# Fitting antibody loops to a DUF424 protein

The site on this DUF424 domain-containing protein from Nitrososphaerota poses a problem of mixed chemistry. Oily side chains lie among charged residues and exposed backbone, so an antibody Fv must cover the greasy parts without stranding polar groups. Every structure and outcome here is a model's prediction, untested at the bench.

Target sequence: MSYWMKMHRSLTGEVVVAVCDSELLGLRLRVRDGYEVSVSPDFYMGRVVDWEGVKRAMEGATIINLLGNDVVSRAISEGLVCESACIEVGGIKHVQLFR

Starting Fv: VH: EVQLVESGGGLVQPGGSLRLSCAASGFIFSIFAMHWVRQAPGKGLEWVAYIQVQEGKTDYADSVKGRFTISADTSKNTAYLQMNSLRAEDTAVYYCSRSLGPIPLLNELDYWGQGTLVTVSS VL: DIQMTQSPSSLSASVGDRVTITCRASQAIGNYLAWYQQKPGKAPKLLIYAASNLQSGVPSRFSGSGSGTDFTLTISSLQPEDFATYYCQSALGYVTFGQGTKVEIK

Predicted starting complex, target first:
């Protein structure tokens, strides 16, 4: 499985790791009546990585943003994310963690 | 370190205008949403508005729609709240805060500024 | 439109007490719930996100639980520095705060 991942690094050491399942990029997800969000390339489209690449990036992150049933389920199964911290965005699993 | 510093508060007469600024540093401004949250003296927190910095998407509390405009200038890492047609009930400390955007819809406000006081009275 | 109702509006407790504050959403919000602590003269501080996750640096005596419409903040052993007002917040798309719960130390 492959993922889009973008690392957003500040000069002061904040690192936001944004990862989505590769098929989600550019889609619009319906959250509720009258409200949709875009899976923004500006936020998620850095490079294509495998799961090991995602894990390495998460180790250095100050904020982690995962969007996708595959990437979120993989993170849960490896104990990196609690299922209770996960939400759904238009039927797609999503989690955000602050370190 | 992440810092948010509000400015532009002061005393203004009813019907007047003010522009608040929120200077951001220590993070990549463009990937966050910026929020204004106000607190009237002795009262609770009231969300006012947000802007998704990169996309420019905005929304407002009903109590301020049509009177307040939120904006952001990425070249200055600064968010603004233009407040027009001010009323006595707008008197509050105004805080800026951030949430990670442009997705998700988890609007957890992890850092807050110190606040700036706006007083609307004759 | 989501309304958030906290109870109680205020409480007094002794150091060492277990304190429970509740928050009810007017419609289901999943686990999109945050808790904030605000001390007098200071900005609010994020304590708990996604209903139950402690923000970094928050003491383990704080815990959150609940999902859907009913949520609880618990302080297992109240300390003098926990004198503050606590707010719940719906984080689901729109930001809505509860009215606050003032915790006073006897």
């Amino acid at each position: 499985m492959s993922y889009w991942m973008k690392m957003h690094r500040s000069l002061t050491g904040e690192v936001v790791v944004a990862v989505c399942d590769s098929e989600l990029l550019g889609l619009r997800l319906r959250v509720r009546d009258g409200y949709e969000v875009s899976v923004s390339p500006d936020f998620y489209m850095g490079r294509v990585v495998d799961w090991e690449g995602v894990k390495r990036a998460m180790e250095g992150a100050t904020i982690i943003n995962l969007l996708g049933n595959d990437v979120v389920s993989r993170a849960i199964s490896e104990g990196l994310v609690c299922e209770s911290a996960c939400i759904e965005v238009g039927g797609i699993k999503h989690v955000q963690l602050f370190r | 370190e992440v810092q948010l510093v509000e400015s532009g508060g002061g005393l203004v007469q009813p019907g007047g205008s003010l522009r608040l600024s929120c200077a951001a540093s220590g993070f990549i401004f463009s990937i966050f949403a910026m929020h204004w949250v106000r607190q009237a003296p002795g009262k609770g927190l009231e969300w006012v508005a947000y802007i998704q910095v990169q996309e420019g998407k905005t929304d407002y509390a009903d109590s301020v729609k049509g009177r307040f405009t939120i904006s952001a200038d990425t070249s200055k890492n600064t968010a603004y709240l233009q407040m027009n047609s001010l009323r006595a009930e707008d008197t509050a400390v105004y805080y800026c805060s951030r949430s990670l955007g442009p997705i998700p819809l988890l609007n957890e406000l992890d850092y807050w500024g110190q606040g700036t006081l706006v007083t609307v009275s004759s | 439109d989501i309304q958030m109702t906290q109870s109680p509006s205020s409480l007094s407790a002794s150091v060492g007490d277990r304190v429970t504050i509740t928050c009810r959403a007017s419609q289901a919000i999943g686990n999109y719930l945050a808790w904030y602590q605000q001390k007098p003269g200071k900005a609010p501080k994020l304590l708990i996100y996604a209903a139950s996750n402690l923000q970094s640096g928050v003491p383990s005596r704080f815990s959150g639980s609940g999902s859907g419409t009913d949520f609880t903040l618990t302080i297992s052993s109240l300390q003098p520095e926990d004198f503050a007002t606590y707010y719940c917040q719906s984080a689901l798309g729109y930001v809505t705060f509860g009215q606050g719960t003032k915790v006073e130390i006897k």

Numbering runs sequentially along each chain, and each step builds on the best design so far.

## Around CDR-H3 and the first loops

Step 1 changes heavy-chain glycine 101 to isoleucine and light-chain tyrosine 32 to phenylalanine, and the variant is predicted to bind more weakly than the starting design. In CDR-H3, the glycine grazes target Phe43, while isoleucine finds no lasting partner. In CDR-L1, phenylalanine stays against target Ile87 but lacks the hydroxyl that bonds to the Glu88 backbone. Either change could be responsible.

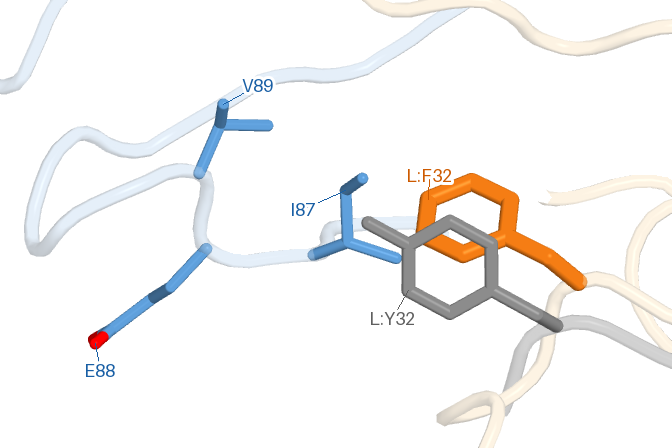
Light-chain tyrosine 32 to phenylalanine beside target Ile87, Glu88 and Val89, with the old side chain gray, the new one orange and the target blue. Dashes in these pictures mark polar contacts in a single prediction; the description keeps to bonds found in a majority of the models.

Step 2 takes heavy-chain isoleucine 28 to phenylalanine, and binding probably deteriorates sharply. The CDR-H1 isoleucine lies along target His8, Arg9 and Ser10. The variant cannot be placed reliably, so crowding by the ring is only a guess.

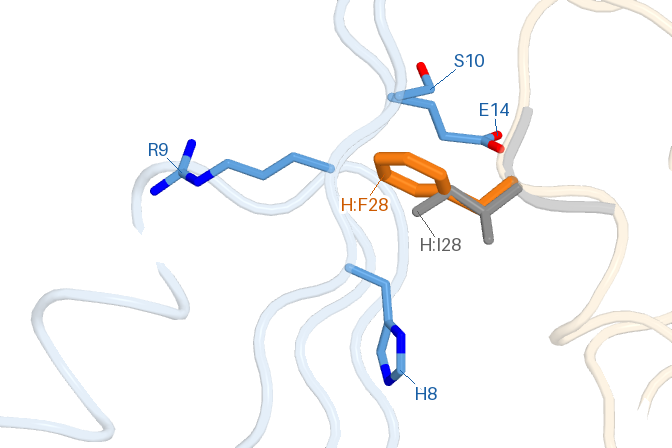
Heavy-chain isoleucine 28 to phenylalanine, overlaid on the earlier pose near target His8, Arg9, Ser10 and Glu14.

Step 3, heavy-chain phenylalanine 27 to proline, sends predicted binding down. Proline rests on target Ser10, which phenylalanine only brushes, but neighboring heavy-chain Gly26 loses its backbone hydrogen bond to target Thr12. Proline's rigidity may distort CDR-H1.

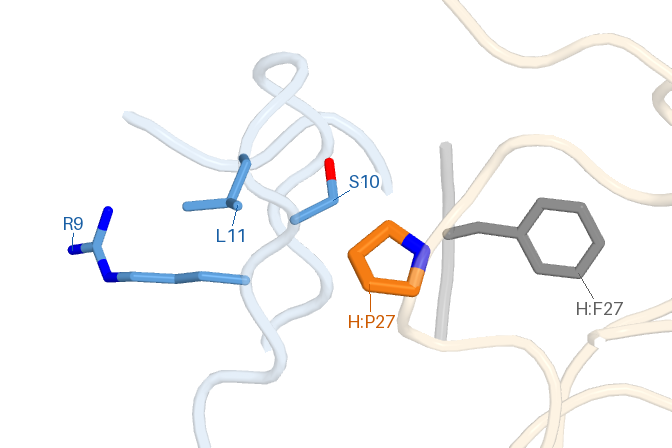
Heavy-chain phenylalanine 27 to proline near target Arg9, Ser10 and Leu11, with the old binder overlaid on the new pose.

In step 4, heavy-chain leucine 100 to isoleucine gives a variant modelled to bind more weakly. This CDR-H3 residue keeps target Val16 and Gln96 but trades Phe43 and Asn65 for Ile63 and Phe98. Both side chains are equally oily, so branching next to the backbone may simply fit less well.

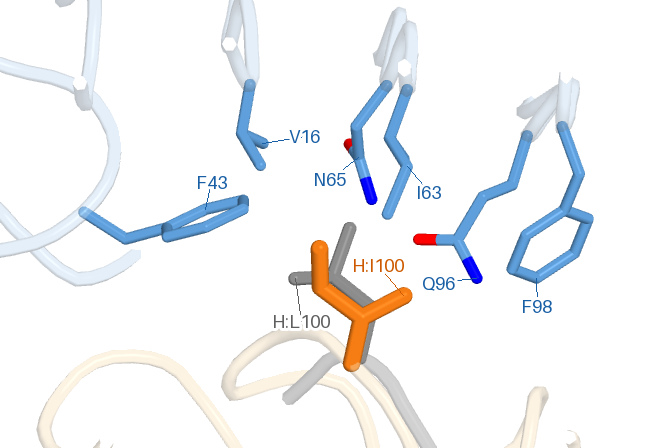
Heavy-chain leucine 100 to isoleucine among target Val16, Phe43, Ile63, Asn65, Gln96 and Phe98.

Step 5 pairs heavy-chain isoleucine 28 to valine with light-chain tyrosine 32 to phenylalanine, and binding probably improves. The smaller valine still covers target His8, Arg9 and Ser10, while phenylalanine again keeps Ile87 and forfeits the Glu88 bond. The contacts do not explain the gain or apportion credit. Both substitutions carry forward.

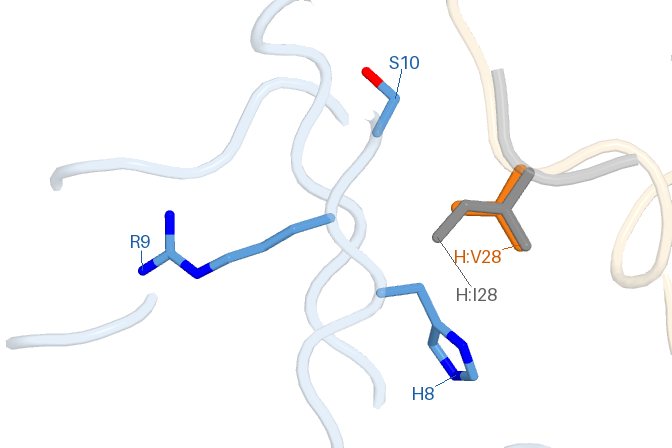
Heavy-chain isoleucine 28 to valine against target His8, Arg9 and Ser10.

Step 6, light-chain glycine 30 to aspartate, sends predicted binding up, and the aspartate stays. Neither residue holds a target contact from this CDR-L1 position, so the effect may be indirect. Across the interface, heavy-chain Val2 and the Gly26 backbone engage target Glu14, and heavy-chain Phe32 meets target Val16.

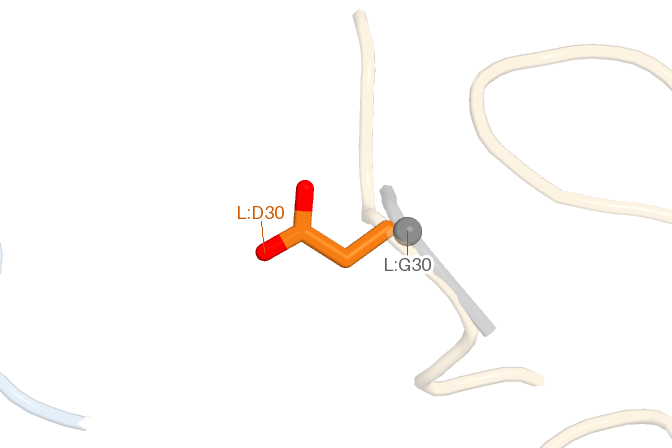
Light-chain glycine 30 to aspartate, with no target residue near enough to draw.

Step 7 combines heavy-chain glycine 101 to isoleucine with heavy-chain proline 102 to leucine, and the pair is predicted to bind more weakly than the best design so far. Isoleucine again finds no partner, while position 102 moves from target Phe43 to Tyr44. Heavy-chain Glu108 also leaves target Phe98. Replacing adjacent glycine and proline may reshape CDR-H3.

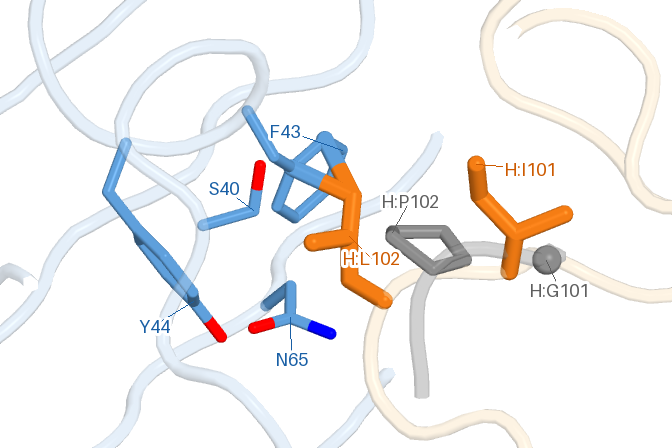
Heavy-chain glycine 101 to isoleucine and proline 102 to leucine near target Ser40, Phe43, Tyr44 and Asn65.

## The light-chain rim and neighboring heavy-chain loops

Step 8 changes light-chain asparagine 31 to aspartate, and binding probably deteriorates a great deal. The CDR-L1 asparagine hydrogen-bonds to the backbone of target Ser84 and Cys86. Aspartate loses both bonds, the pose moves, and heavy-chain Gly26 releases target Ser10 and Glu14. A likely cause is that a carboxylate cannot donate hydrogen bonds as an amide does, and is repelled by backbone oxygens.

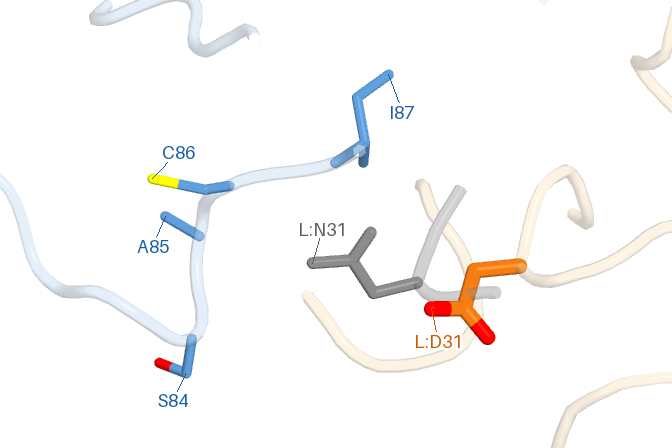
Light-chain asparagine 31 to aspartate beside target Ser84, Ala85, Cys86 and Ile87.

Step 9, light-chain serine 52 to glycine plus light-chain leucine 92 to isoleucine, leaves predicted binding about flat. CDR-L2 gives up a glancing touch on target Ser84, and CDR-L3 loses its packing against target Arg32. These contacts appear to matter little here, and neither substitution is kept.

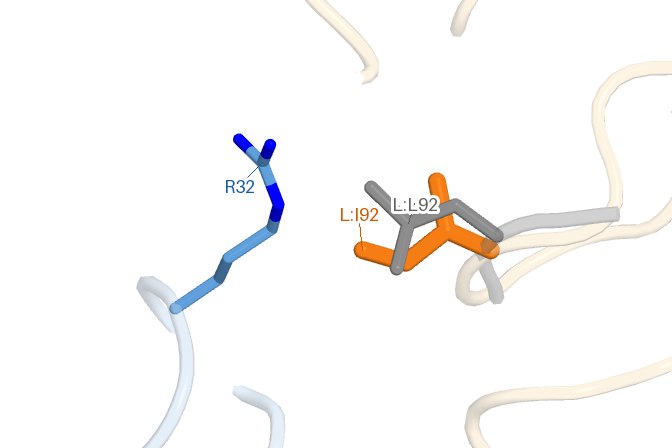
Light-chain leucine 92 to isoleucine near target Arg32.

Step 10 joins heavy-chain proline 102 to leucine with light-chain asparagine 53 to isoleucine, and the variant is expected to bind more tightly. With heavy-chain Gly101 in place, leucine leaves proline's spot on target Phe43 for a largely hydrophobic cluster of Val37, Leu67, Val89 and His94. Heavy-chain Leu100 gains a backbone hydrogen bond to target Gln96. In CDR-L2, isoleucine keeps asparagine's contact with target Ala85, an oilier match. Either substitution could help, and both carry forward.

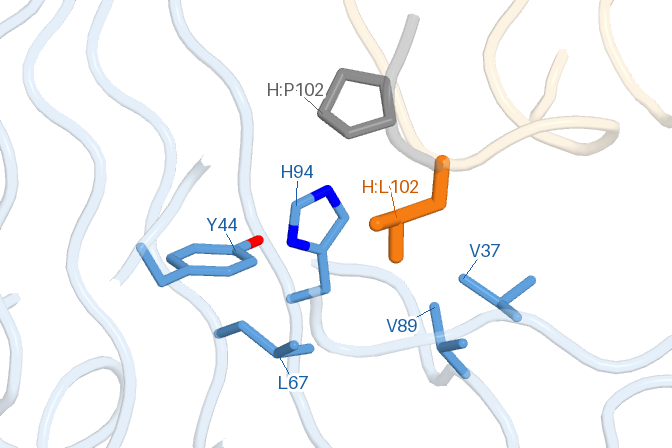
Heavy-chain proline 102 to leucine among target Val37, Tyr44, Leu67, Val89 and His94, with the old binder overlaid on the new pose.

With heavy-chain glutamine 54 to serine in step 11, binding probably persists about unchanged. The CDR-H2 glutamine only skims target Asp42 and the shorter serine falls out of contact, suggesting a peripheral position. Glutamine stays.

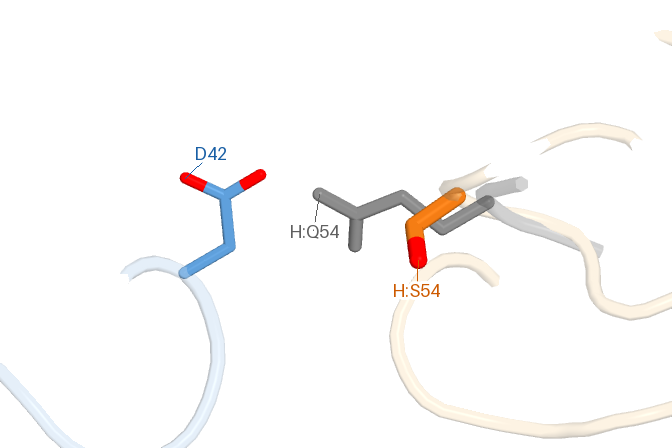
Heavy-chain glutamine 54 to serine near target Asp42.

## The face around target His94 and Gln96

Step 12, heavy-chain leucine 106 to glutamine plus light-chain tyrosine 49 to glutamine, sends predicted binding down. The CDR-H3 leucine lies on target Ile87 and His94, whereas glutamine hydrogen-bonds to His94 and touches Gln96. At framework position 49, contact with target Leu97 and Phe98 survives, but the hydrogen bond moves from the Phe98 backbone to that of Gln96. Polar bonds may not repay the lost hydrophobic cover, though the two effects cannot be separated.

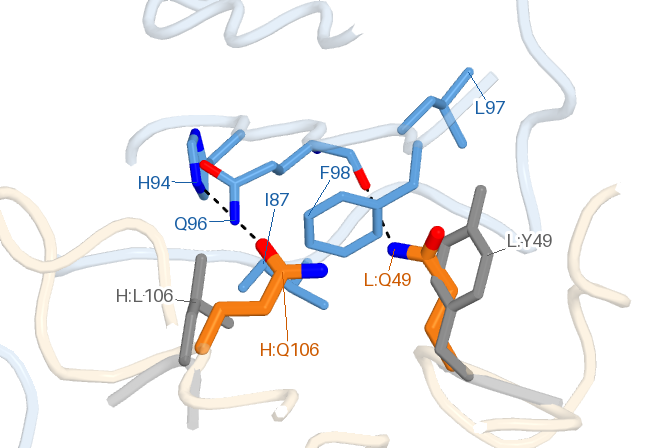
Heavy-chain leucine 106 and light-chain tyrosine 49, each changed to glutamine, near target Ile87, His94, Gln96, Leu97 and Phe98.

In step 13, heavy-chain glycine 101 to phenylalanine gives a variant predicted to bind more tightly. Where glycine scarcely reaches target Gln96, the ring spreads over Ile87, His94 and Gln96, plausibly filling empty space. The pose adjusts: heavy-chain Val28 gains target Glu14 and Val16, heavy-chain Leu100 reaches target Phe98, and heavy-chain Arg98 loses its salt bridge to target Glu14. The phenylalanine is kept.

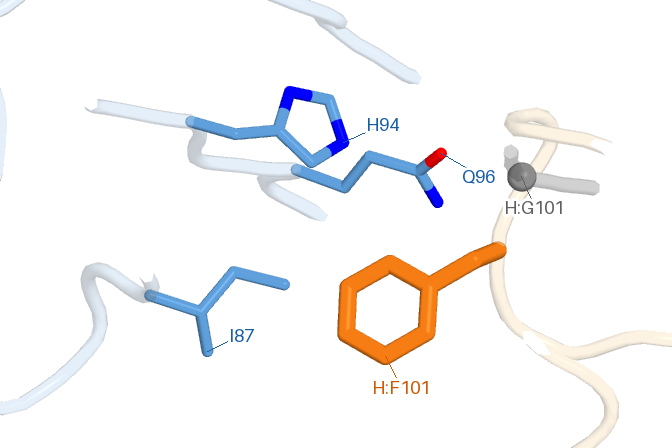
Heavy-chain glycine 101 to phenylalanine beside target Ile87, His94 and Gln96.

Step 14 takes heavy-chain phenylalanine 101 to leucine, and binding probably deteriorates steeply. Leucine holds none of the ring's contacts. The pose moves again, undoing the gains at heavy-chain Val28 and Leu100 while restoring the salt bridge. Since isoleucine also finds no partner here, the position seems to need a ring's reach and flat face as well as hydrophobicity.

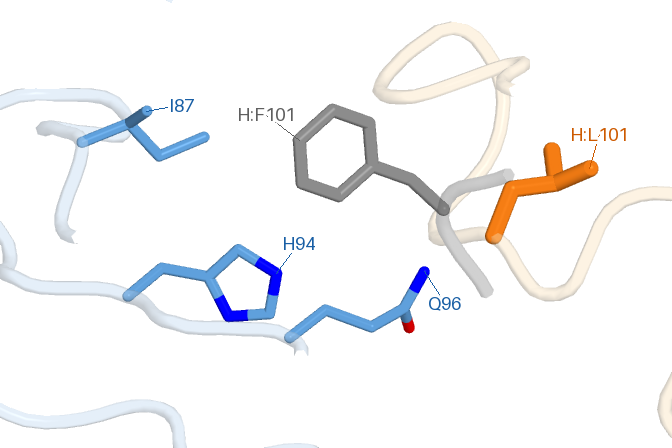
Heavy-chain phenylalanine 101 to leucine beside target Ile87, His94 and Gln96.

## The edge at target Val31 and Arg32

Step 15, heavy-chain arginine 98 to lysine plus light-chain leucine 92 to isoleucine, sends predicted binding down. At the base of CDR-H3, lysine loses arginine's faint touch on target Phe98. Isoleucine keeps target Arg32 but swaps Tyr35 for Val31. Light-chain Ala28 and Asp30 both release target Arg32, and heavy-chain Leu105 leaves target Val31. This loosened edge may explain the drop, but neither substitution is tested alone.

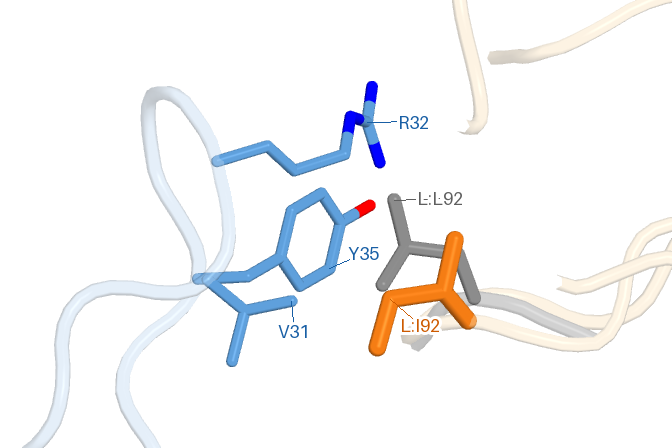
Light-chain leucine 92 to isoleucine near target Val31, Arg32 and Tyr35.

In step 16, light-chain aspartate 30 to leucine gives a variant expected to bind about as well as the best design so far. By now the aspartate forms a salt bridge with target Arg32, while leucine merely grazes target Val31. The bridge apparently adds little, perhaps because water competes for both charges. Aspartate stays.

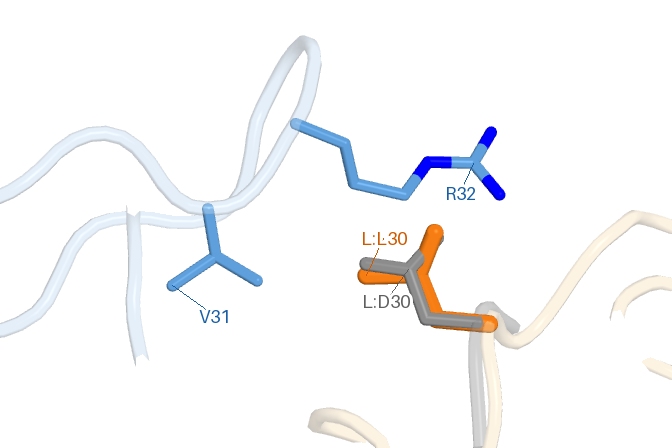
Light-chain aspartate 30 to leucine near target Val31 and Arg32.

## The whole interface

The best design overall comes from step 13, with a confidently modelled interface and predicted binding far above the start. It carries heavy-chain Val28, Phe101 and Leu102, and light-chain Asp30, Phe32 and Ile53.

Final Fv: VH: EVQLVESGGGLVQPGGSLRLSCAASGFVFSIFAMHWVRQAPGKGLEWVAYIQVQEGKTDYADSVKGRFTISADTSKNTAYLQMNSLRAEDTAVYYCSRSLFLIPLLNELDYWGQGTLVTVSS VL: DIQMTQSPSSLSASVGDRVTITCRASQAIDNFLAWYQQKPGKAPKLLIYAASILQSGVPSRFSGSGSGTDFTLTISSLQPEDFATYYCQSALGYVTFGQGTKVEIK

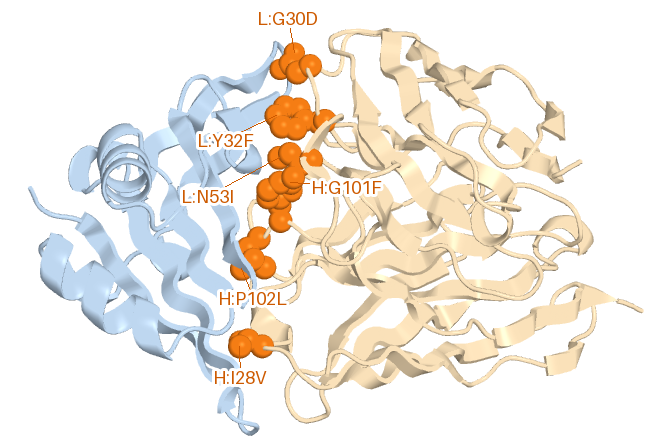
The final complex, with the target pale blue, the binder pale orange and side chains that differ from the start as orange spheres.

The predictions favor a hydrophobic CDR-H3 with carefully chosen shapes. Heavy-chain position 101 wants an aromatic ring over target Ile87, His94 and Gln96. It is flanked by leucines at 100 and 102, whose backbones bond to target Gln96 while their side chains meet Phe98 and Phe43, respectively. Heavy-chain Ile103 and Leu105 cover target Val37. In CDR-H1, a compact branched residue at 28 suits target His8 through Ser10, with heavy-chain Ile31 against target Val16 and Phe43.

On the light chain, the models favor keeping the amide at 31, although its bonds do not feature in the final pose. Light-chain Phe32, Ile53 and Leu92 supply nonpolar contacts with target Val31, Ala85 and Tyr35, respectively, while position 30 accepts aspartate or leucine.

The predictions argue against phenylalanine at heavy-chain 28, proline at 27, isoleucine at 100 and branched aliphatic residues at 101. They also disfavor a negative charge at light-chain 31, and glutamine at heavy-chain 106 and light-chain 49 together.